User: What surface does this nanobody cover on its target, the Immunity protein 63 domain-containing protein from Gimesia panareensis?

Target: MKNNFMNNVLLDQLVTKHRCLVEKFGFDLEVKKWFPYFGGSVCLKYRSDSLSVLITKGQDGIGYDVGNGDSAKEYWYSIDILWNYLQGNEEYKKMKPNHEFDFITEQIEWLGEVFSSANQAETEARLHELELSRSRMLFG

Starting nanobody: EVQLVESGGGLVQAGGSLRLSCVASGITSDRKMMAWYRQPPGNERDWVATILSSVTVYADSVKGRFTVSRDNAKNTLYLQMNSLEPEDTATYYCWDFSNRIWGQGTLVTVSS

Folding the sequences together gives this model.
């Protein structure tokens, strides 16, 4: 079918664009999903021992989220939150890196360290505080 | 058990704006994929918009007029509706893909 062919092409292009996660950083691609009734969105989920990366292609671009590598609990943090944490901000600032995937690959060792079993609880507490700060700034 | 409660519906003149809220309560740690649907009088539920974690997707009929946003800290999903038209009259529902539940709905009536 023409629509299925075009969706497979979009999915393959997205996988190819992010293949360094598998080839260089040792992630496994666990999920490839196309959502036709959501305007043709595509979702990829990559997993390593310490991290998960969620990549979503929608109408207006590509979104990135990072989660804990433990599949027992799935929580996804946006790149603006992780960037605030890397900067040492105690209160959320509406700032993010220019290229979110480059941030992930450039900081992949740091991400693995802060989400390690030894650090995970403190990291998630700090990220939650940043999410609360963001909530106050954006929604009052 | 997760429950969803929509609010913010009401009567508004054409060209006006409304903001709907969907508050999630109960035991849930993550609701990354949620959607808004609407049911016009006498019709089936139609998809309006979906939020996939950090990405939003809209039905063509509402793109540019409606905006979805999410406040993770308050477990709240918003639908900002601008430039409302009589054809937007419907009961609006939120949907949680993880728990596979609907809210009770909130009625929006747009008068000419």
């Amino acid at each position: 079918m023409k629509n299925n062919f075009m969706n497979n092409v979009l999915l393959d292009q997205l996988v190819t664009k992010h293949r360094c996660l598998v080839e260089k950083f040792g992630f496994d691609l666990e999920v490839k999903k196309w959502f036709p009734y959501f305007g043709g969105s595509v979702c990829l989920k990559y997993r390593s021992d310490s991290l998960s990366v969620l990549i979503t292609k929608g109408q207006d671009g590509i979104g990135y989220d990072v989660g804990n590598g433990d599949s027992a609990k799935e929580y996804w943090y946006s790149i603006d939150i992780l960037w605030n944490y890397l900067q040492g901000n105690e209160e959320y600032k509406k700032m993010k890196p220019n290229h979110e995937f480059d941030f992930i690959t450039e900081q992949i060792e740091w991400l693995g360290e802060v989400f390690s079993s030894a650090n995970q609880a403190e990291t998630e507490a700090r990220l939650h505080e940043l999410e609360l700060s963001r909530s106050r700034m954006l929604f009052g | 058990e997760v429950q969803l409660v929509e609010s913010g519906g009401g009567l508004v003149q054409a060209g006006g704006s409304l903001r709907l809220s969907c508050v999630a309560s109960g035991i849930t740690s993550d609701r990354k994929m949620m959607a808004w649907y609407r049911q016009p009088p006498g019709n089936e539920r139609d998809w309006v918009a979906t939020i996939l974690s950090s990405v939003t997707v809209y039905a063509d009929s509402v793109k540019g007029r409606f905006t979805v946003s999410r406040d993770n800290a308050k477990n709240t999903l918003y639908l900002q509706m601008n430039s409302l038209e009589p054809e937007d009259t419907a009961t609006y529902y939120c949907w949680d893909f993880s728990n596979r539940i609907w809210g009770q709905g909130t009625l929006v009536t747009v008068s000419s």

Expert: It covers a set of strands, their adjoining loops and a helix. CDR2 meets target Thr56 and Asp65, several binder side chains surround target Phe38, and the framework rests against target Phe139. All structures and binding outcomes here are computed, with no experiment behind them. Numbering is sequential along each chain, not by an antibody scheme.

User: What does Ser54Phe do in CDR2?

Expert: Ser54 hydrogen-bonds to target Asp65. With phenylalanine, predicted binding is far weaker than at the start, and no reliable pose emerges. Losing the hydroxyl and adding a bulky ring probably both hurt.

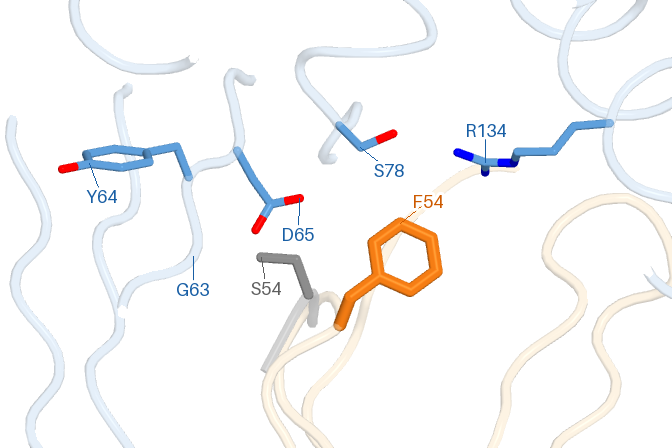
Ser54Phe near target Asp65 and Ser78, with the old side chain gray, the new one orange and target residues blue. Dashes in these pictures mark polar contacts in a single prediction; a bond that most other predictions lack is treated as absent in the text.

User: And Ser53Gly, next door?

Expert: Ser53 also hydrogen-bonds to target Asp65. This candidate is predicted to bind better and becomes the current lead. Glycine only grazes the target, but binder Ser54 gains a backbone hydrogen bond to target Asp65, and binder Leu52 reaches target Phe35. Removing the side chain may let the loop settle closer.

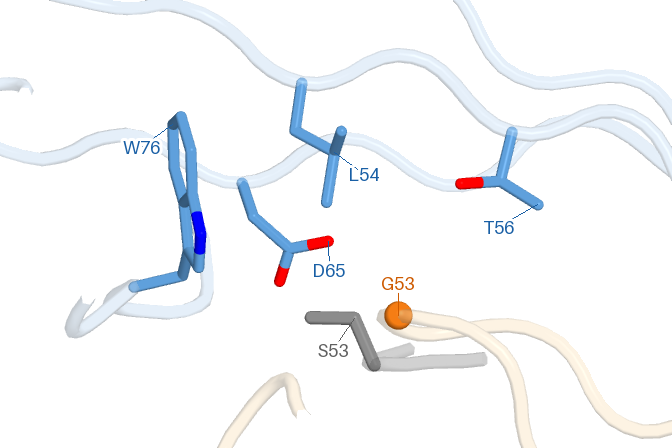
Ser53Gly beside target Leu54 and Asp65.

User: How about Arg31Tyr/Met33Phe in CDR1?

Expert: Arg31 has no stable contact, while Met33 lies against target Phe35 and Phe38. Predicted binding is essentially unchanged, so neither mutation is kept. Tyr31 stays unengaged, and Phe33 meets target Cys43 and Leu54 instead, apparently trading one hydrophobic patch for another.

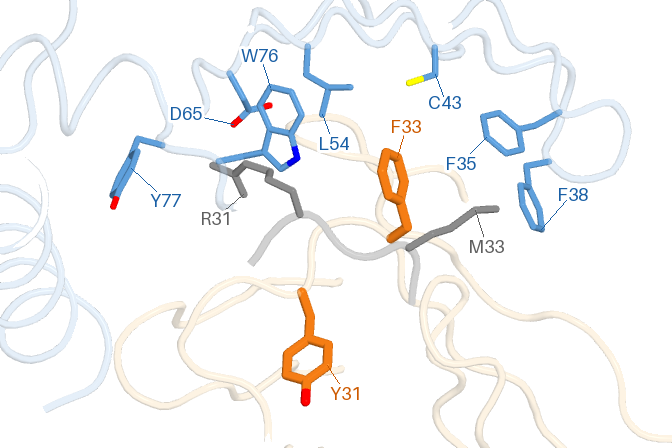
Arg31Tyr/Met33Phe with target Phe35, Phe38, Cys43 and Leu54.

User: What happens with Leu52Lys?

Expert: Leu52 sits against target Phe35 and Thr56. Lysine is strongly disfavored by the calculation, and the complex has no dependable pose. Burying a charge on this largely nonpolar patch is probably costly.

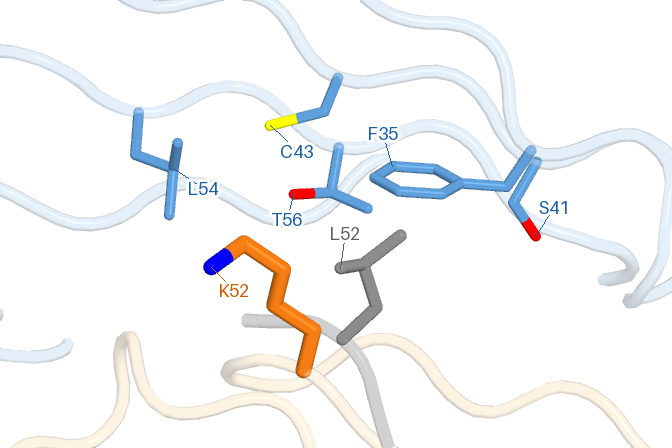
Leu52Lys overlaid on the earlier pose, near target Phe35 and Thr56.

User: And Leu52Asp/Val55Ala?

Expert: Both original residues touch target Thr56, and Leu52 also meets target Phe35. The candidate is predicted to bind far worse and cannot be placed with confidence. Losing leucine's packing could again matter, though the two mutations aren't separated.

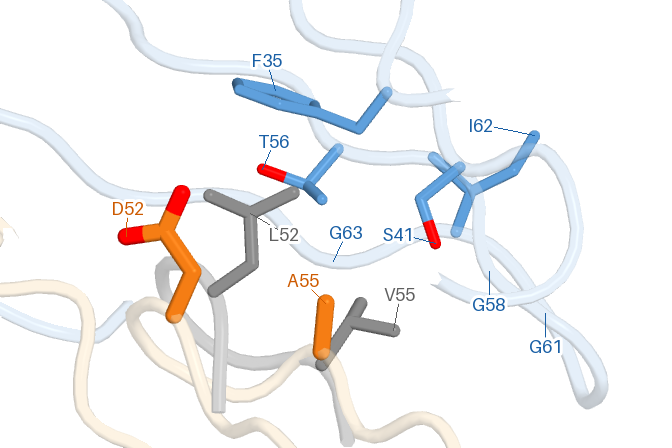
Leu52Asp/Val55Ala overlaid on the earlier pose, near target Phe35, Thr56 and Gly63.

User: What about Ile27Phe in CDR1?

Expert: Ile27 makes no lasting target contact. Predicted binding stays about the same, and the current lead stands. Phenylalanine finds no partner either, presumably because this position lies outside the interface.

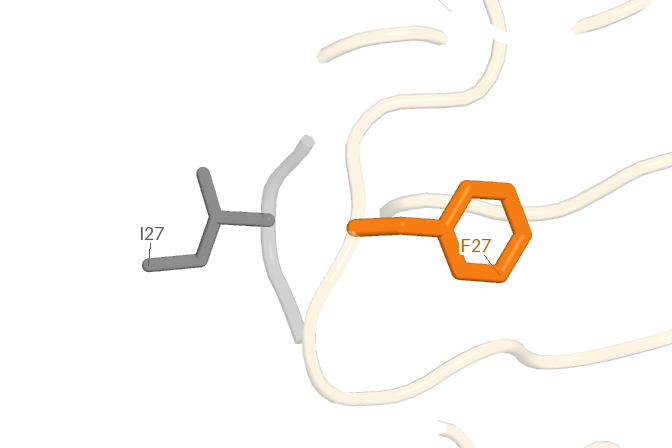
Ile27Phe with the old binder overlaid on the new pose, and no target residue near enough to draw.

User: How does Leu52Gly/Val55Ile fare?

Expert: These are again the residues covering target Phe35 and Thr56. The pair is far inferior by the score, with no trustworthy pose. Glycine adds no charge, so the loss of leucine's nonpolar bulk is the likeliest thread through these position 52 candidates.

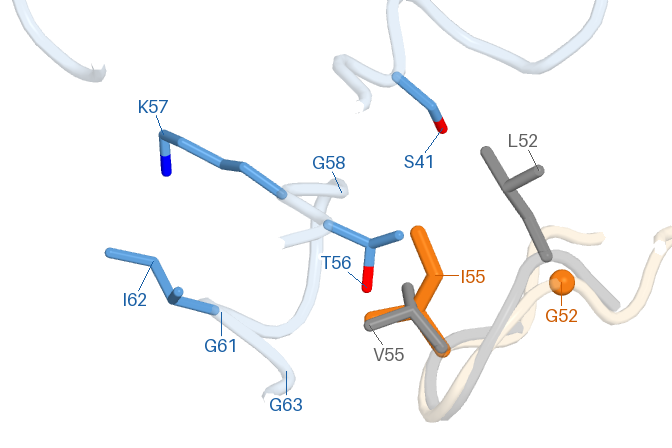
Leu52Gly/Val55Ile near target Ser41, Thr56 and Gly63.

User: What does Phe97His do in CDR3?

Expert: Phe97 leans on target Phe38. The calculation has no clear preference, so phenylalanine stays. Histidine loses that contact, while binder Lys32 gains a salt bridge to target Glu74, which may compensate.

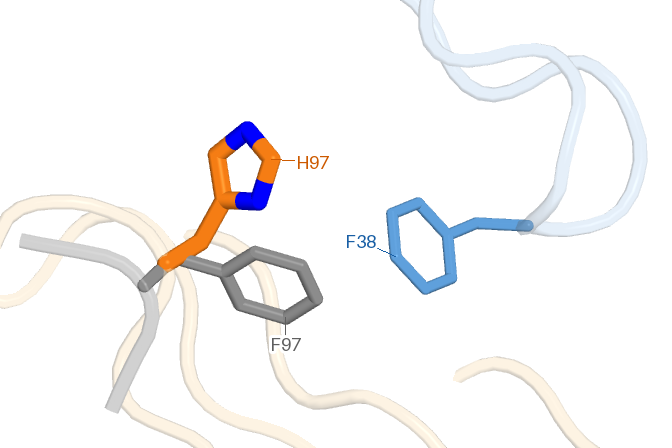
Phe97His beside target Phe38.

User: And Lys32Trp in CDR1?

Expert: Lys32 touches target Trp76 in the starting design but has no steady partner in the current lead. Predicted binding is improved, and the mutation is kept. Tryptophan lies against target Cys43, Leu54 and Trp76, a hydrophobic patch that plausibly suits a broad ring better than a flexible, charged chain.

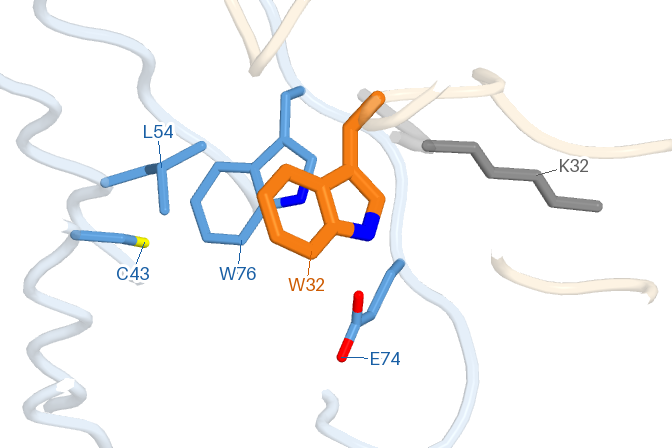
Lys32Trp with target Cys43, Leu54, Glu74 and Trp76.

User: What about Ser54Val/Tyr58Glu?

Expert: Ser54 hydrogen-bonds to target Asp65 through both backbone and side chain, and Tyr58's backbone bonds to target Gln59. Predicted binding is reduced. Val54 touches target Gly63 and Ser78, and binder Lys63 picks up target Gln59, but Glu58 is disengaged and the original bonds vanish. Their loss probably outweighs the gains, though either mutation could be responsible.

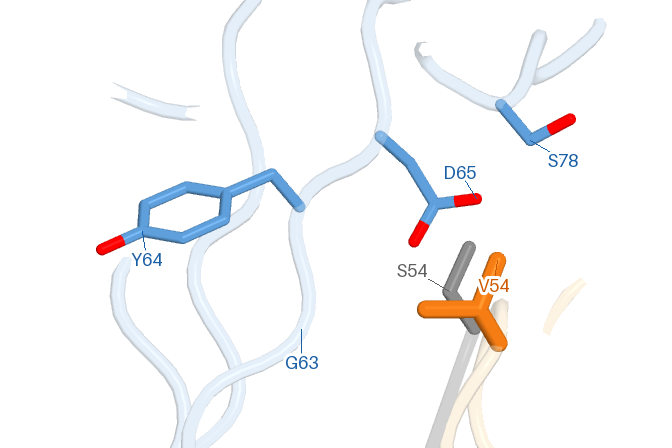
Ser54Val near target Gly63, Asp65 and Ser78.

User: And Gly53Ser/Tyr58Ser?

Expert: Gly53 just brushes target Leu54 and Asp65, while Tyr58 has its backbone bond to target Gln59. This candidate is predicted to bind much worse. Ser58 keeps that bond and Ser53 bonds to target Asp65, but binder Ser54 loses its backbone bond and binder Trp32 leaves target Leu54 and Trp76. A side chain at 53 may wedge the surfaces apart.

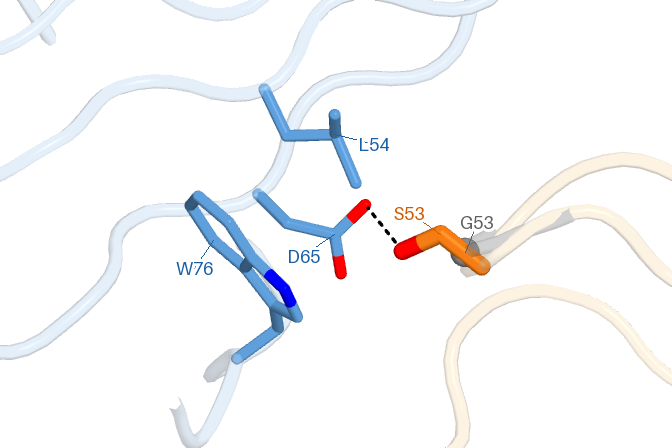
Gly53Ser with target Leu54, Asp65 and Trp76.

User: How does Asp30Ser/Val55Ser do?

Expert: Asp30, in CDR1, rests on target Tyr75, and Val55 on target Thr56. The pair is favored by the calculation and becomes the current lead. Ser30 adds a hydrogen bond to the backbone of target Trp76. Ser55 bonds to the backbones of target Thr56 and Gly63, and to that threonine's side chain. Binder Trp32 also gains a bond to target Glu74. Small hydroxyl groups seem to suit this exposed backbone, though neither mutation can be credited alone.

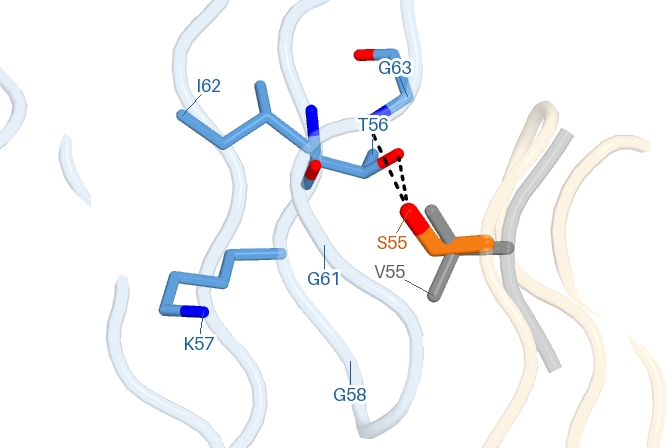
Val55Ser near target Thr56, Lys57 and Gly63.

User: What about Thr50Asp/Ser55Gln in CDR2?

Expert: Thr50 touches target Phe38, and Ser55 makes the bonds just described. The result is inferior by the score. Asp50 still meets target Phe38, while Gln55 spreads along the neighboring surface, swapping serine's bonds for one to the backbone of target Gly61. Either that swap or a charge beside an aromatic ring could explain it.

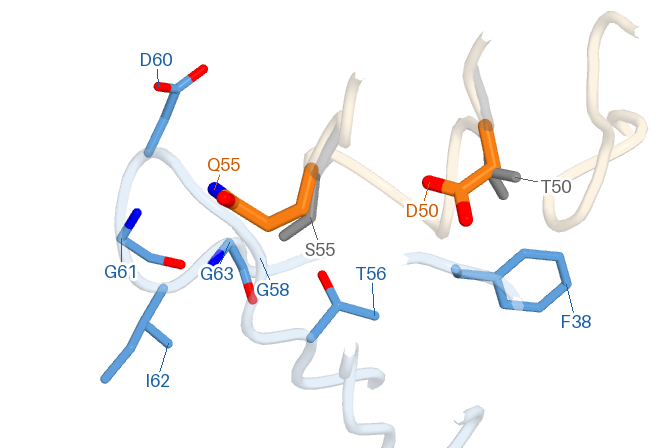
Thr50Asp/Ser55Gln with target Phe38, Thr56 and Gly61.

User: What does Gly53Ser do by itself?

Expert: Gly53 still only skims target Leu54 and Asp65. Predicted binding is much weaker. Serine bonds to target Asp65, but binder Leu52 loses target Phe35 and Ser41, and binder Trp32 loses target Lys45. The added hydrogen bond apparently cannot repay the disturbed packing around it.

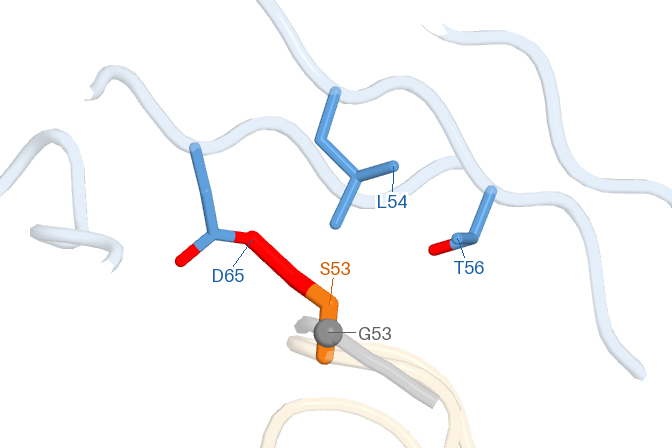
Gly53Ser beside target Leu54, Thr56 and Asp65.

User: And Arg31Met/Phe97Tyr?

Expert: Arg31 has no regular partner, and Phe97 touches target Phe38. Predicted binding is stronger, making this the current lead. Tyr97 contacts target Phe35 and Phe38 and hydrogen-bonds to target Lys33, while binder Ser29 and Ser30 engage target Glu74. Met31 remains unengaged, so tyrosine is the likelier contributor, although no candidate isolates it.

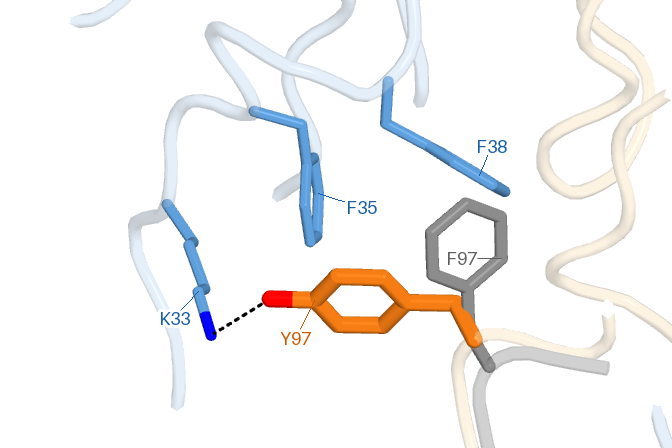
Phe97Tyr with target Lys33, Phe35 and Phe38.

User: How about Gly53Leu/Tyr58Phe?

Expert: Gly53 lightly touches target Leu54, Thr56 and Asp65, and Tyr58's backbone bonds to target Gln59. The candidate is disfavored by the calculation. Phe58 keeps the bond and Leu53 presses against target Leu54, Asp65 and Trp76, but binder Ser30 loses its hold on target Tyr75 and Trp76. Bulk at 53 again seems to displace neighbors, though position 58 may contribute.

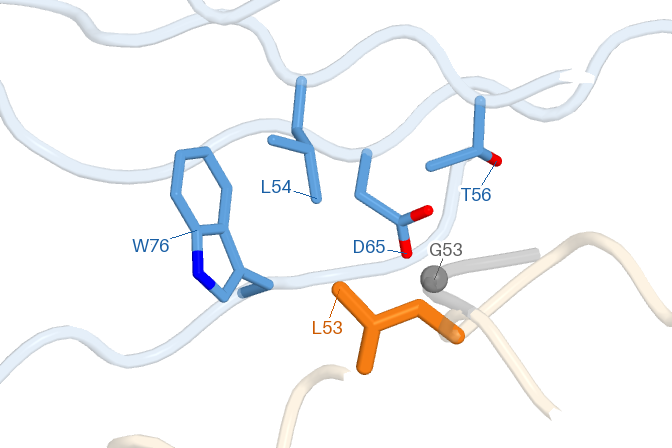
Gly53Leu near target Leu54, Asp65 and Trp76.

User: Which design comes out best overall?

Expert: The one carrying Asp30Ser/Arg31Met/Lys32Trp/Ser53Gly/Val55Ser/Phe97Tyr. It is predicted to bind far better than the start, with a confidently modelled interface.

Its sequence: EVQLVESGGGLVQAGGSLRLSCVASGITSSMWMMAWYRQPPGNERDWVATILGSSTVYADSVKGRFTVSRDNAKNTLYLQMNSLEPEDTATYYCWDYSNRIWGQGTLVTVSS

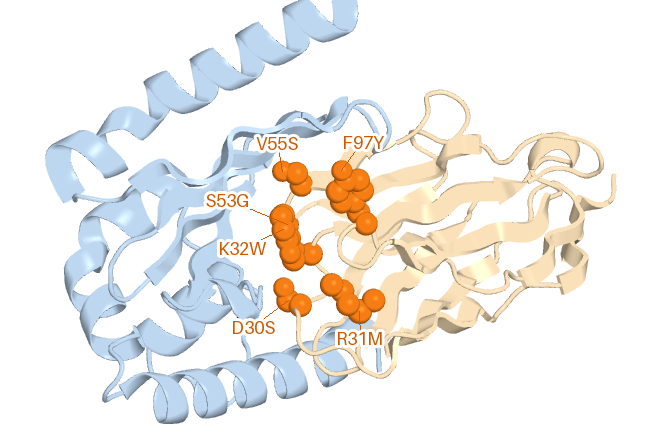
The whole final complex, with the target pale blue, the binder pale orange and the mutated side chains as orange spheres.

User: So what does this target want from a binder?

Expert: The predictions favor a close-fitting CDR2: hydrophobic Leu52 against target Phe35, glycine at 53, and small hydroxyl side chains at 54 and 55 that bond to target Asp65, Thr56 and Gly63.

In CDR1, they favor a large aromatic at 32 against target Leu54 and Trp76, with serine at 30 reaching the target's backbone. Binder Met33, Thr50 and Tyr97 gather around target Phe38, the tyrosine also bonding to target Lys33. Framework Asp71 and Tyr78 meet the target's helix, though no candidate probes them.

The calculation disfavors charge or glycine at binder position 52, serine at 53 and a bulky ring at 54. Paired mutations also caution against leucine at 53, valine at 54, glutamine at 55 and acidic residues at 50 or 58. Throughout, a new contact appears useful only if the surrounding fit survives.